Student: The target is a DUF3718 domain-containing protein from Colwelliaceae: MKPLIFITFAAFAGFVYVPASQSANLASNICEYVAVDDKGRLRKLLKSNRLKLRNVFKDVSCDNDNILIFAAKKNAKEIGQLLIKKLPKGVIESELENLVSISPQLAELAQARIN

The starting design is an 86-residue minibinder: SALEDLIIIITIIVPQLIKYPERLERNLRIIRQFLRQNPDVDVEEALAQLDRKFATASPEAQRVYRSLKEEVKKIHAQVQAELAAQ

A model of the two together, with the target as the first chain:
């Protein structure tokens, strides 16, 4: 009458789930620490997860901003200085005009590093 | 302070306009937005300090600064007129 036992493709139940909540928690914590300018917790989180700051910049966005622009918007001076110090000069140069409009103080540090 | 920030903005924009003269309008929009957000900033004092800063700059930086200074004066007057009309 009905040959539809292959709906028991419940064999899909054997899929290995990648825990998306770990990735969401990691990015959420990065953005939180940047927003409150908690350099210490940020550095500890990166170290314990073996993350490079350059890769975090490339891969993480906070409110649709990269973490440098997000730090500038949140007035996160310590993390903003850390990012300008550690990120590649080409990245800093490409962000200079965006920084000028948001944080002239961080833009001044960025300009000094490029020179 | 808004005064310090305006001086920094213009100090950065001059070499940017030397390198990328086609970005004039983009950089003027940055200045306009800053002046709208800081309507009480002493633009005359900022320009007086910038005149002194650029007095020893290269001839090209001086030419770009003088041109930018005139645009800043125009933008300042426009922003003040907009605010007075509200």
């Amino acid at each position: 009458m009905k040959p539809l036992i292959f709906i028991t493709f419940a064999a899909f139940a054997g899929f290995v789930y990648v825990p998306a909540s770990q990735s969401a928690n990691l990015a959420s914590n990065i953005c939180e620490y940047v927003a409150v300018d908690d350099k210490g917790r940020l550095r500890k989180l990166l170290k314990s997860n073996r993350l490079k700051l350059r890769n975090v910049f490339k891969d993480v966005s906070c409110d649709n901003d990269n973490i440098l622009i997000f730090a500038a918007k949140k007035n996160a001076k310590e993390i903003g200085q850390l990012l300008i110090k550690k990120l590649p000069k080409g990245v800093i140069e490409s962000e200079l005009e965006n920084l000028v409009s948001i944080s002239p103080q961080l833009a001044e540090l960025a300009q000094a590093r490029i020179n | 302070s808004a005064l310090e920030d305006l001086i920094i903005i213009i100090t950065i924009i001059v070499p940017q306009l030397i390198k990328y003269p086609e970005r004039l309008e983009r950089n003027l929009r940055i200045i306009r937005q800053f002046l709208r957000q800081n309507p009480d900033v002493d633009v005359e004092e900022a320009l007086a300090q910038l005149d002194r800063k650029f007095a020893t700059a290269s001839p090209e930086a001086q030419r770009v600064y003088r041109s930018l200074k005139e645009e800043v004066k125009k933008i300042h007057a426009q922003v003040q007129a907009e605010l007075a009309a509200q």

Where do they meet?

Tutor: On a mostly helical stretch of the target, from Glu93 to Asn115, so every residue numbered above 90 is the target's. The binder's first helix lays Ile8, Ile9 and Ile12 across a nonpolar patch of Leu96, Val100, Pro104 and Ala107. Binder Lys19 pairs with Glu93, while Arg23, Arg26 and Asn27 engage Glu97. Nothing here is measured; every structure and outcome is predicted.

Student: Is p.Ile12Met favourable or unfavourable for binding?

Tutor: Strongly unfavourable, by prediction. Ile12 sits against target Leu96, Val100 and Ala107, and with methionine the binder has no reliable placement. Methionine is also nonpolar, so isoleucine's compact, branched shape probably matters.

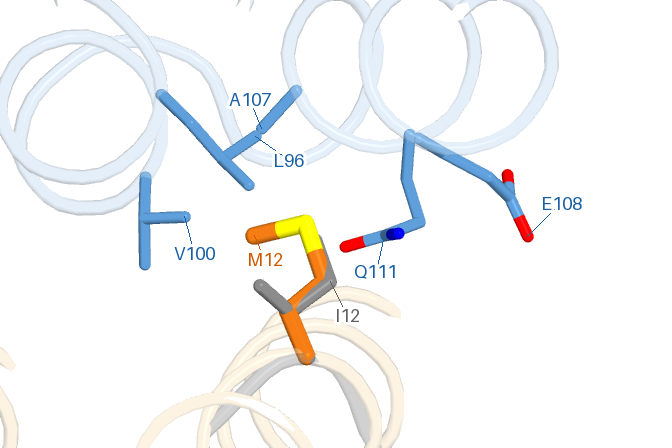
The p.Ile12Met change is overlaid on the earlier pose, old side chain gray and new orange, with target residues including Leu96, Val100 and Ala107 in blue. Only one of the repeated predictions is pictured each time, with dashes for its possible hydrogen bonds; some don't hold up in repeat predictions, and the text doesn't count them.

Student: If built, would p.Asn27Arg/p.Ile30Gln beat the running best at binding?

Tutor: Probably not; it is predicted to fall far short. On the second helix, Asn27 hydrogen-bonds to target Glu97 and Ile30 touches Ser101. The variant's position is uncertain, and neither change can be blamed alone.

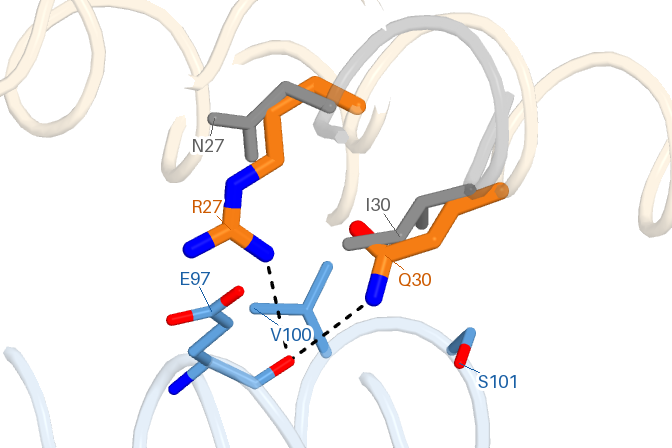
The p.Asn27Arg/p.Ile30Gln changes appear with target Glu97, Val100 and Ser101.

Student: Is p.Ile12Arg/p.Ile30Asn worth synthesizing for tighter binding?

Tutor: No, it is expected to bind far worse. Both isoleucines touch the target, and without them no convincing complex emerges. A charge on the nonpolar patch is a plausible cause, though Asn30 may contribute.

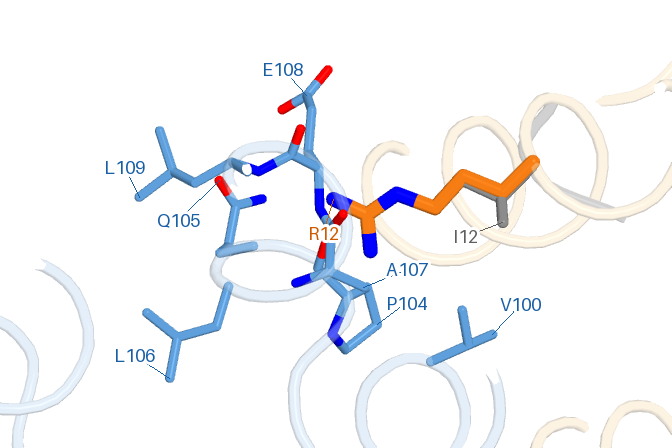
The p.Ile12Arg change is overlaid on the earlier pose beside target Val100, Pro104 and Ala107.

Student: What does p.Gln16Glu/p.Arg26Val do to binding?

Tutor: Negative, heavily so in the prediction. Gln16 rests on target Leu96 and Arg26 forms a salt bridge with Glu97, whereas the variant cannot be placed reliably. Adding an acid while removing a base probably suits this acidic surface poorly.

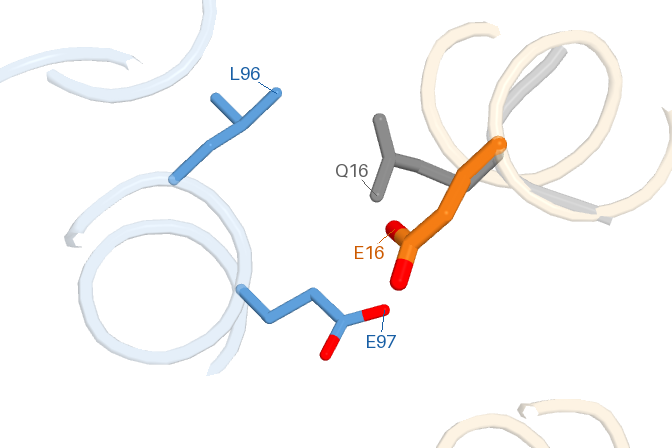
The p.Gln16Glu change is overlaid on the earlier pose near target Leu96 and Glu97.

Student: Does p.Asn27His push affinity up or down?

Tutor: Neither direction, as modelled. Histidine keeps the hydrogen bond to target Glu97 and adds some packing there, without evident benefit. The starting design remains the running best.

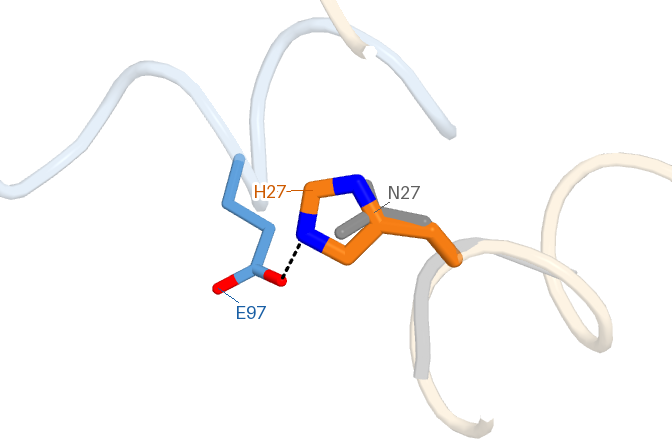
The p.Asn27His change is shown beside target Glu97.

Student: Suppose I say p.Pro15Gln/p.Glu70Ala would impair recognition. True?

Tutor: Not true; predicted recognition improves. Pro15 has no lasting target contact, but Gln15 lies against Gln111 and hydrogen-bonds to it. Removing proline may also steady the first helix. Position 70, on the fourth helix, stays out of steady contact, though its share cannot be separated. Both changes enter the running best.

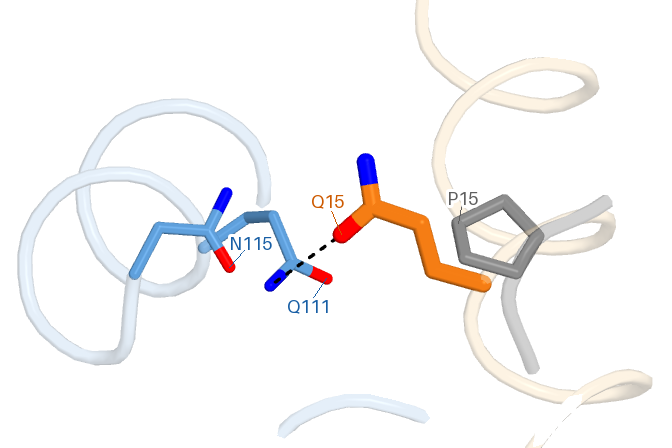
The p.Pro15Gln change appears with target Gln111 and Asn115.

Student: Would you call p.Lys19Tyr favourable or unfavourable?

Tutor: Unfavourable for predicted binding. Lys19, on the first helix, forms a salt bridge with target Glu93. Uncharged tyrosine finds no steady contact to replace it, which probably explains the drop.

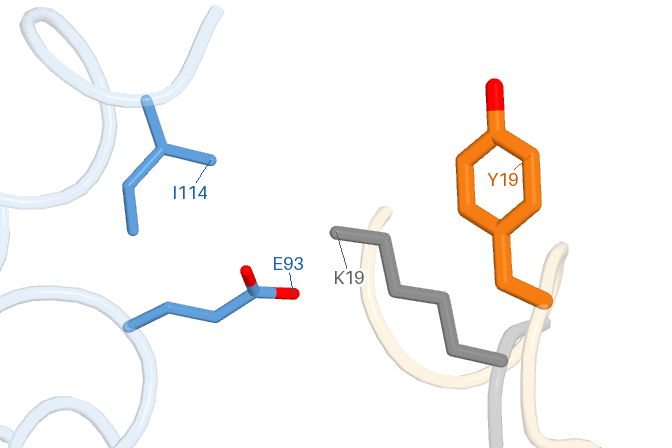
The p.Lys19Tyr change is drawn with target Glu93 and Ile114.

Student: Would p.Ile9Tyr/p.Gln16Tyr outdo the running best?

Tutor: Probably not; computed binding is far worse. Ile9 nestles against target Val100 and Pro104, while Gln16 now only grazes Leu96 and Glu97. The variant has no dependable arrangement, perhaps because the rings are too bulky.

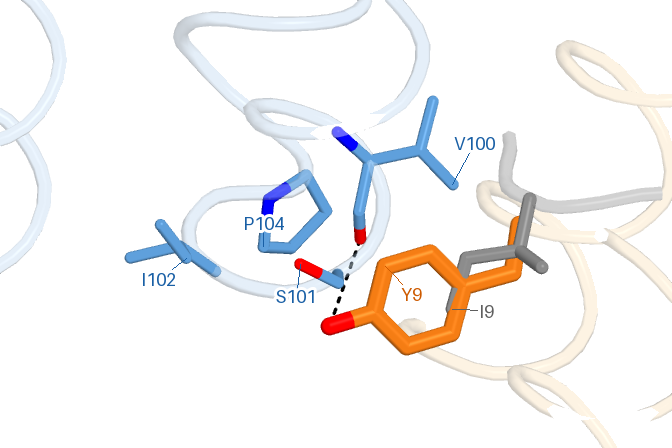
The p.Ile9Tyr change appears near target Val100 and Pro104.

Student: For tighter binding, is p.Ile8His/p.Lys19Ser worth making?

Tutor: No, the prediction is much weaker binding. It replaces both Ile8, which lies against target Pro104 and Glu108, and the lysine paired with Glu93. The docking becomes uncertain, and both losses may count.

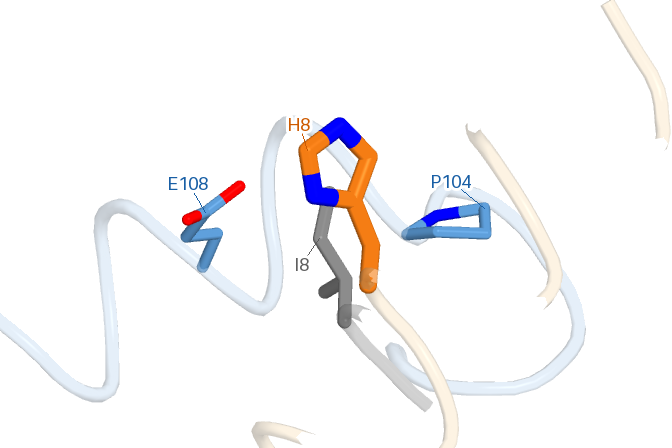
The p.Ile8His change is shown with target Pro104 and Glu108.

Student: Briefly, what is the effect of p.Ile8Phe/p.Ile9Met?

Tutor: Negative, by a large predicted margin. These isoleucines flank target Pro104, and their replacements yield no trustworthy complex. Both newcomers are hydrophobic, which again suggests that shape matters.

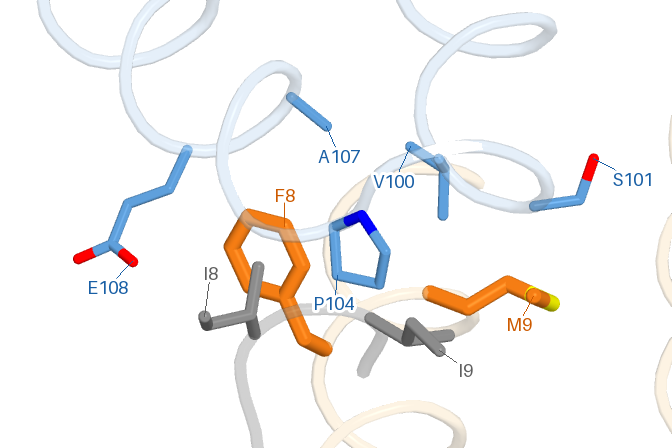
The p.Ile8Phe/p.Ile9Met changes appear with target Val100, Pro104 and Glu108.

Student: Which way does p.Asp5Leu move affinity?

Tutor: Down, as computed. Asp5, early in the first helix, touches target Pro104, while leucine touches Gln105 instead. That shift does not clearly explain the loss.

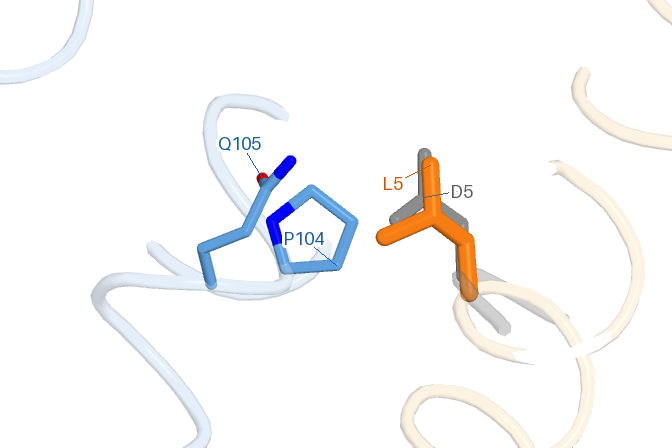
The p.Asp5Leu change is drawn beside target Pro104 and Gln105.

Student: Is it true that p.Ile9Phe/p.Arg23Phe would impair recognition?

Tutor: True, and severely in the prediction, with no settled placement. Loop residue Arg23 only brushes target Glu97, so I suspect the loss of Ile9's fit against Val100 and Pro104, though that change is not isolated.

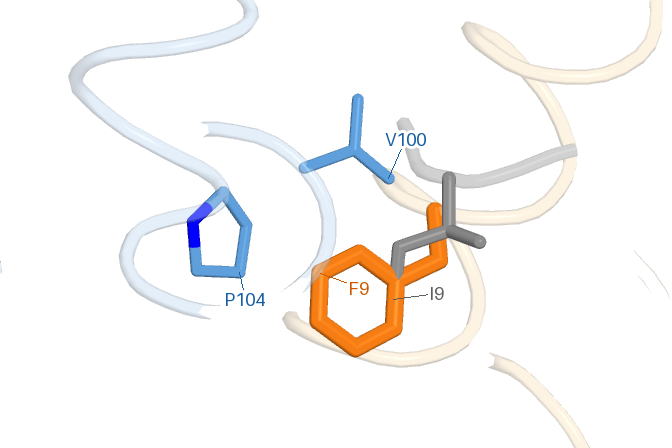
The p.Ile9Phe change appears with target Val100 and Pro104.

Student: Is p.Gln15Ala favourable or unfavourable?

Tutor: Neither; it is predicted to be neutral. Alanine loses the hydrogen bond to target Gln111 and hardly reaches that residue. The earlier gain may therefore owe more to removing proline, or to Ala70, than to this bond.

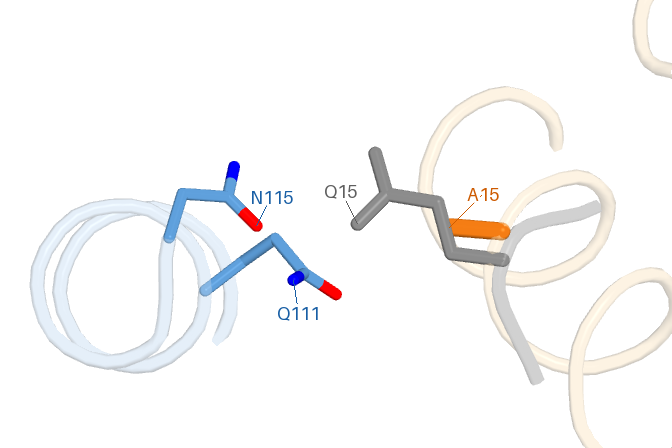
The p.Gln15Ala change is shown near target Gln111 and Asn115.

Student: Would p.Gln15Thr/p.Tyr20Phe bind better than the running best?

Tutor: Probably not; they come out even in the prediction. Threonine keeps the bond to target Gln111, loop position 20 loses its faint contact with Glu93, and binder Asn27 regains its bond to Glu97. Neither change is kept.

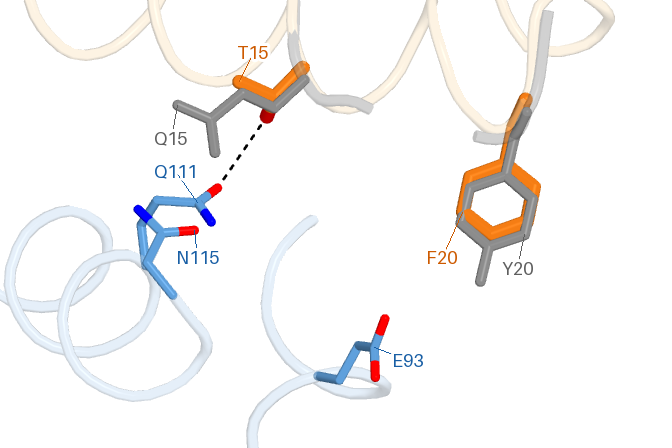
The p.Gln15Thr/p.Tyr20Phe changes appear with target Glu93, Gln111 and Asn115.

Student: Does p.Ile8Leu merit synthesis if I want tighter binding?

Tutor: No, it is expected to bind worse. Leucine still meets target Pro104 and Glu108, and binder Gln16 gains a hydrogen bond to Gln111. However, Ile12 loses contact with Val100, and Ile30 with Ser101. Moving one branch may shift how the binder sits.

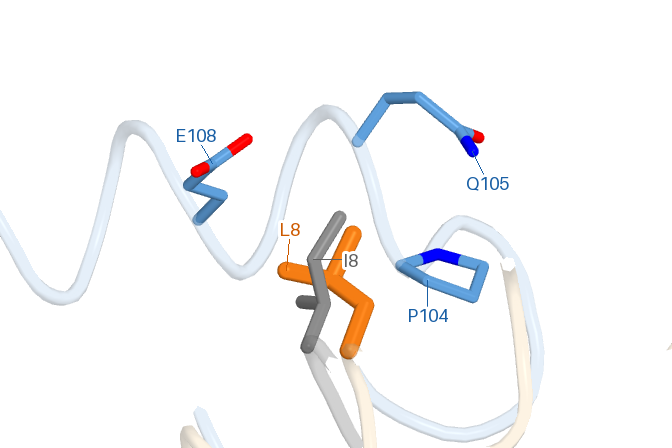
The p.Ile8Leu change is drawn with target Pro104, Gln105 and Glu108.

Student: How does p.Gln16Ile affect binding?

Tutor: Positively, by prediction. Where glutamine only skims target Leu96 and Glu97, isoleucine settles against Leu96, plausibly extending the first helix's nonpolar face. Binder Asn27 also regains its bond to Glu97. This becomes the running best.

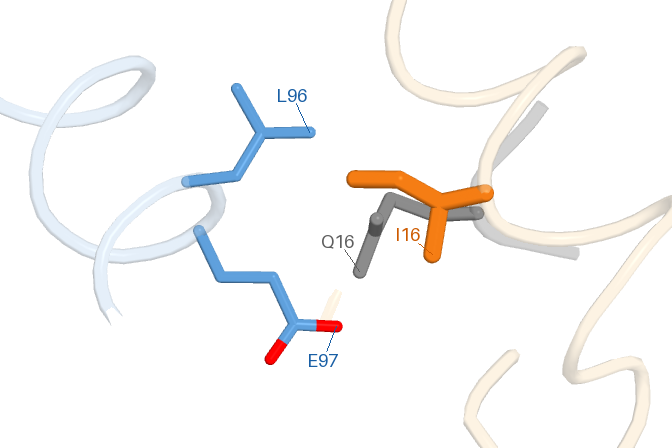
The p.Gln16Ile change appears beside target Leu96 and Glu97.

Student: In your opinion, does p.Asn27Trp send affinity up or down?

Tutor: Far down, as modelled. Tryptophan trades the hydrogen bond to target Glu97 for packing against Glu97 and Val100. Meanwhile binder Ile16 loses Leu96, and Lys19 its salt bridge with Glu93, so the large ring may displace the first helix. The running best keeps Asn27.

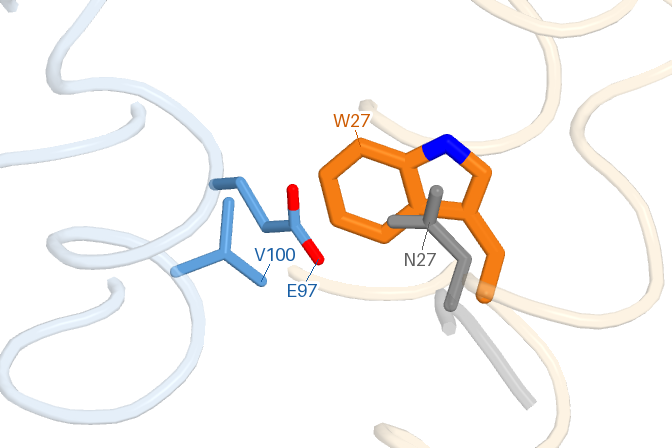
The p.Asn27Trp change is shown with target Glu97 and Val100.

Student: True or not: p.Ile16Gln/p.Asn27Trp would impair recognition?

Tutor: Not true; predicted recognition improves greatly, making this the running best. Trp27 again lies against target Glu97 and Val100, but the restored Gln16 both touches Leu96 and hydrogen-bonds to Gln111, and Gln15 bonds to Asn115. The gain comes despite losing the Asp5 bond to Gln105, the Arg23 salt bridge with Glu97 and the Ile30 contact with Ser101.

Only position 16 separates this variant from the previous one, so tryptophan's value depends on that residue. Flexible, polar glutamine may accommodate a seating that isoleucine cannot.

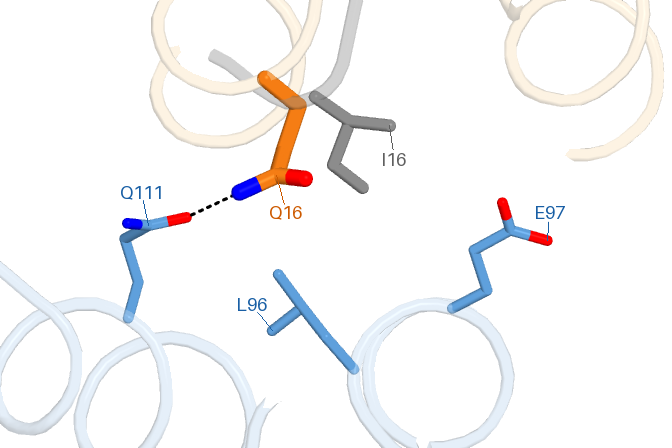
The p.Ile16Gln change appears with target Leu96, Glu97 and Gln111.

Student: Which design is best overall?

Tutor: That one, p.Pro15Gln/p.Asn27Trp/p.Glu70Ala relative to the start, with far better predicted binding and a confidently modelled interface: SALEDLIIIITIIVQQLIKYPERLERWLRIIRQFLRQNPDVDVEEALAQLDRKFATASPEAQRVYRSLKAEVKKIHAQVQAELAAQ

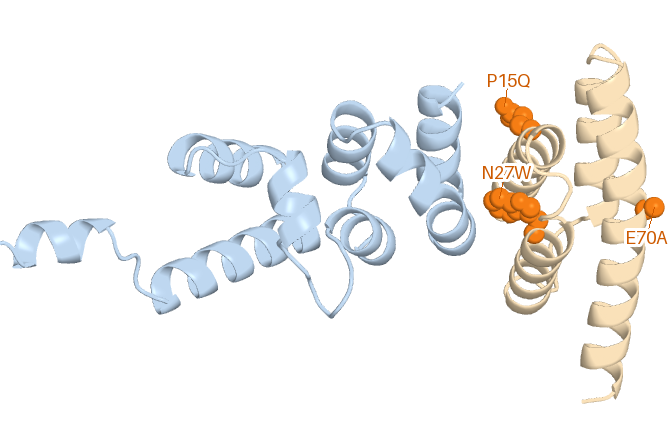
The whole final complex shows the target in pale blue, the binder in pale orange and side chains differing from the start as orange spheres.

Student: So what does this target want from a binder?

Tutor: The predictions favour isoleucines at binder positions 8, 9 and 12, covering target Leu96, Val100, Pro104 and Ala107. Every variant replacing one fares worse, even with another nonpolar residue, although position 9 is never changed alone. Around that core they favour Asp5 and positive charge near the target's glutamates: Arg26 pairs with Glu97, and lysine beats tyrosine at 19, though its salt bridge is absent from the final interface. Position 15 tolerates glutamine, alanine or threonine.

They favour Trp27 against target Glu97 and Val100 when Gln16 is there to span Leu96 and Gln111. They argue against pairing Trp27 with Ile16, putting rings or charge into the isoleucine core, and making the face near Glu97 more acidic.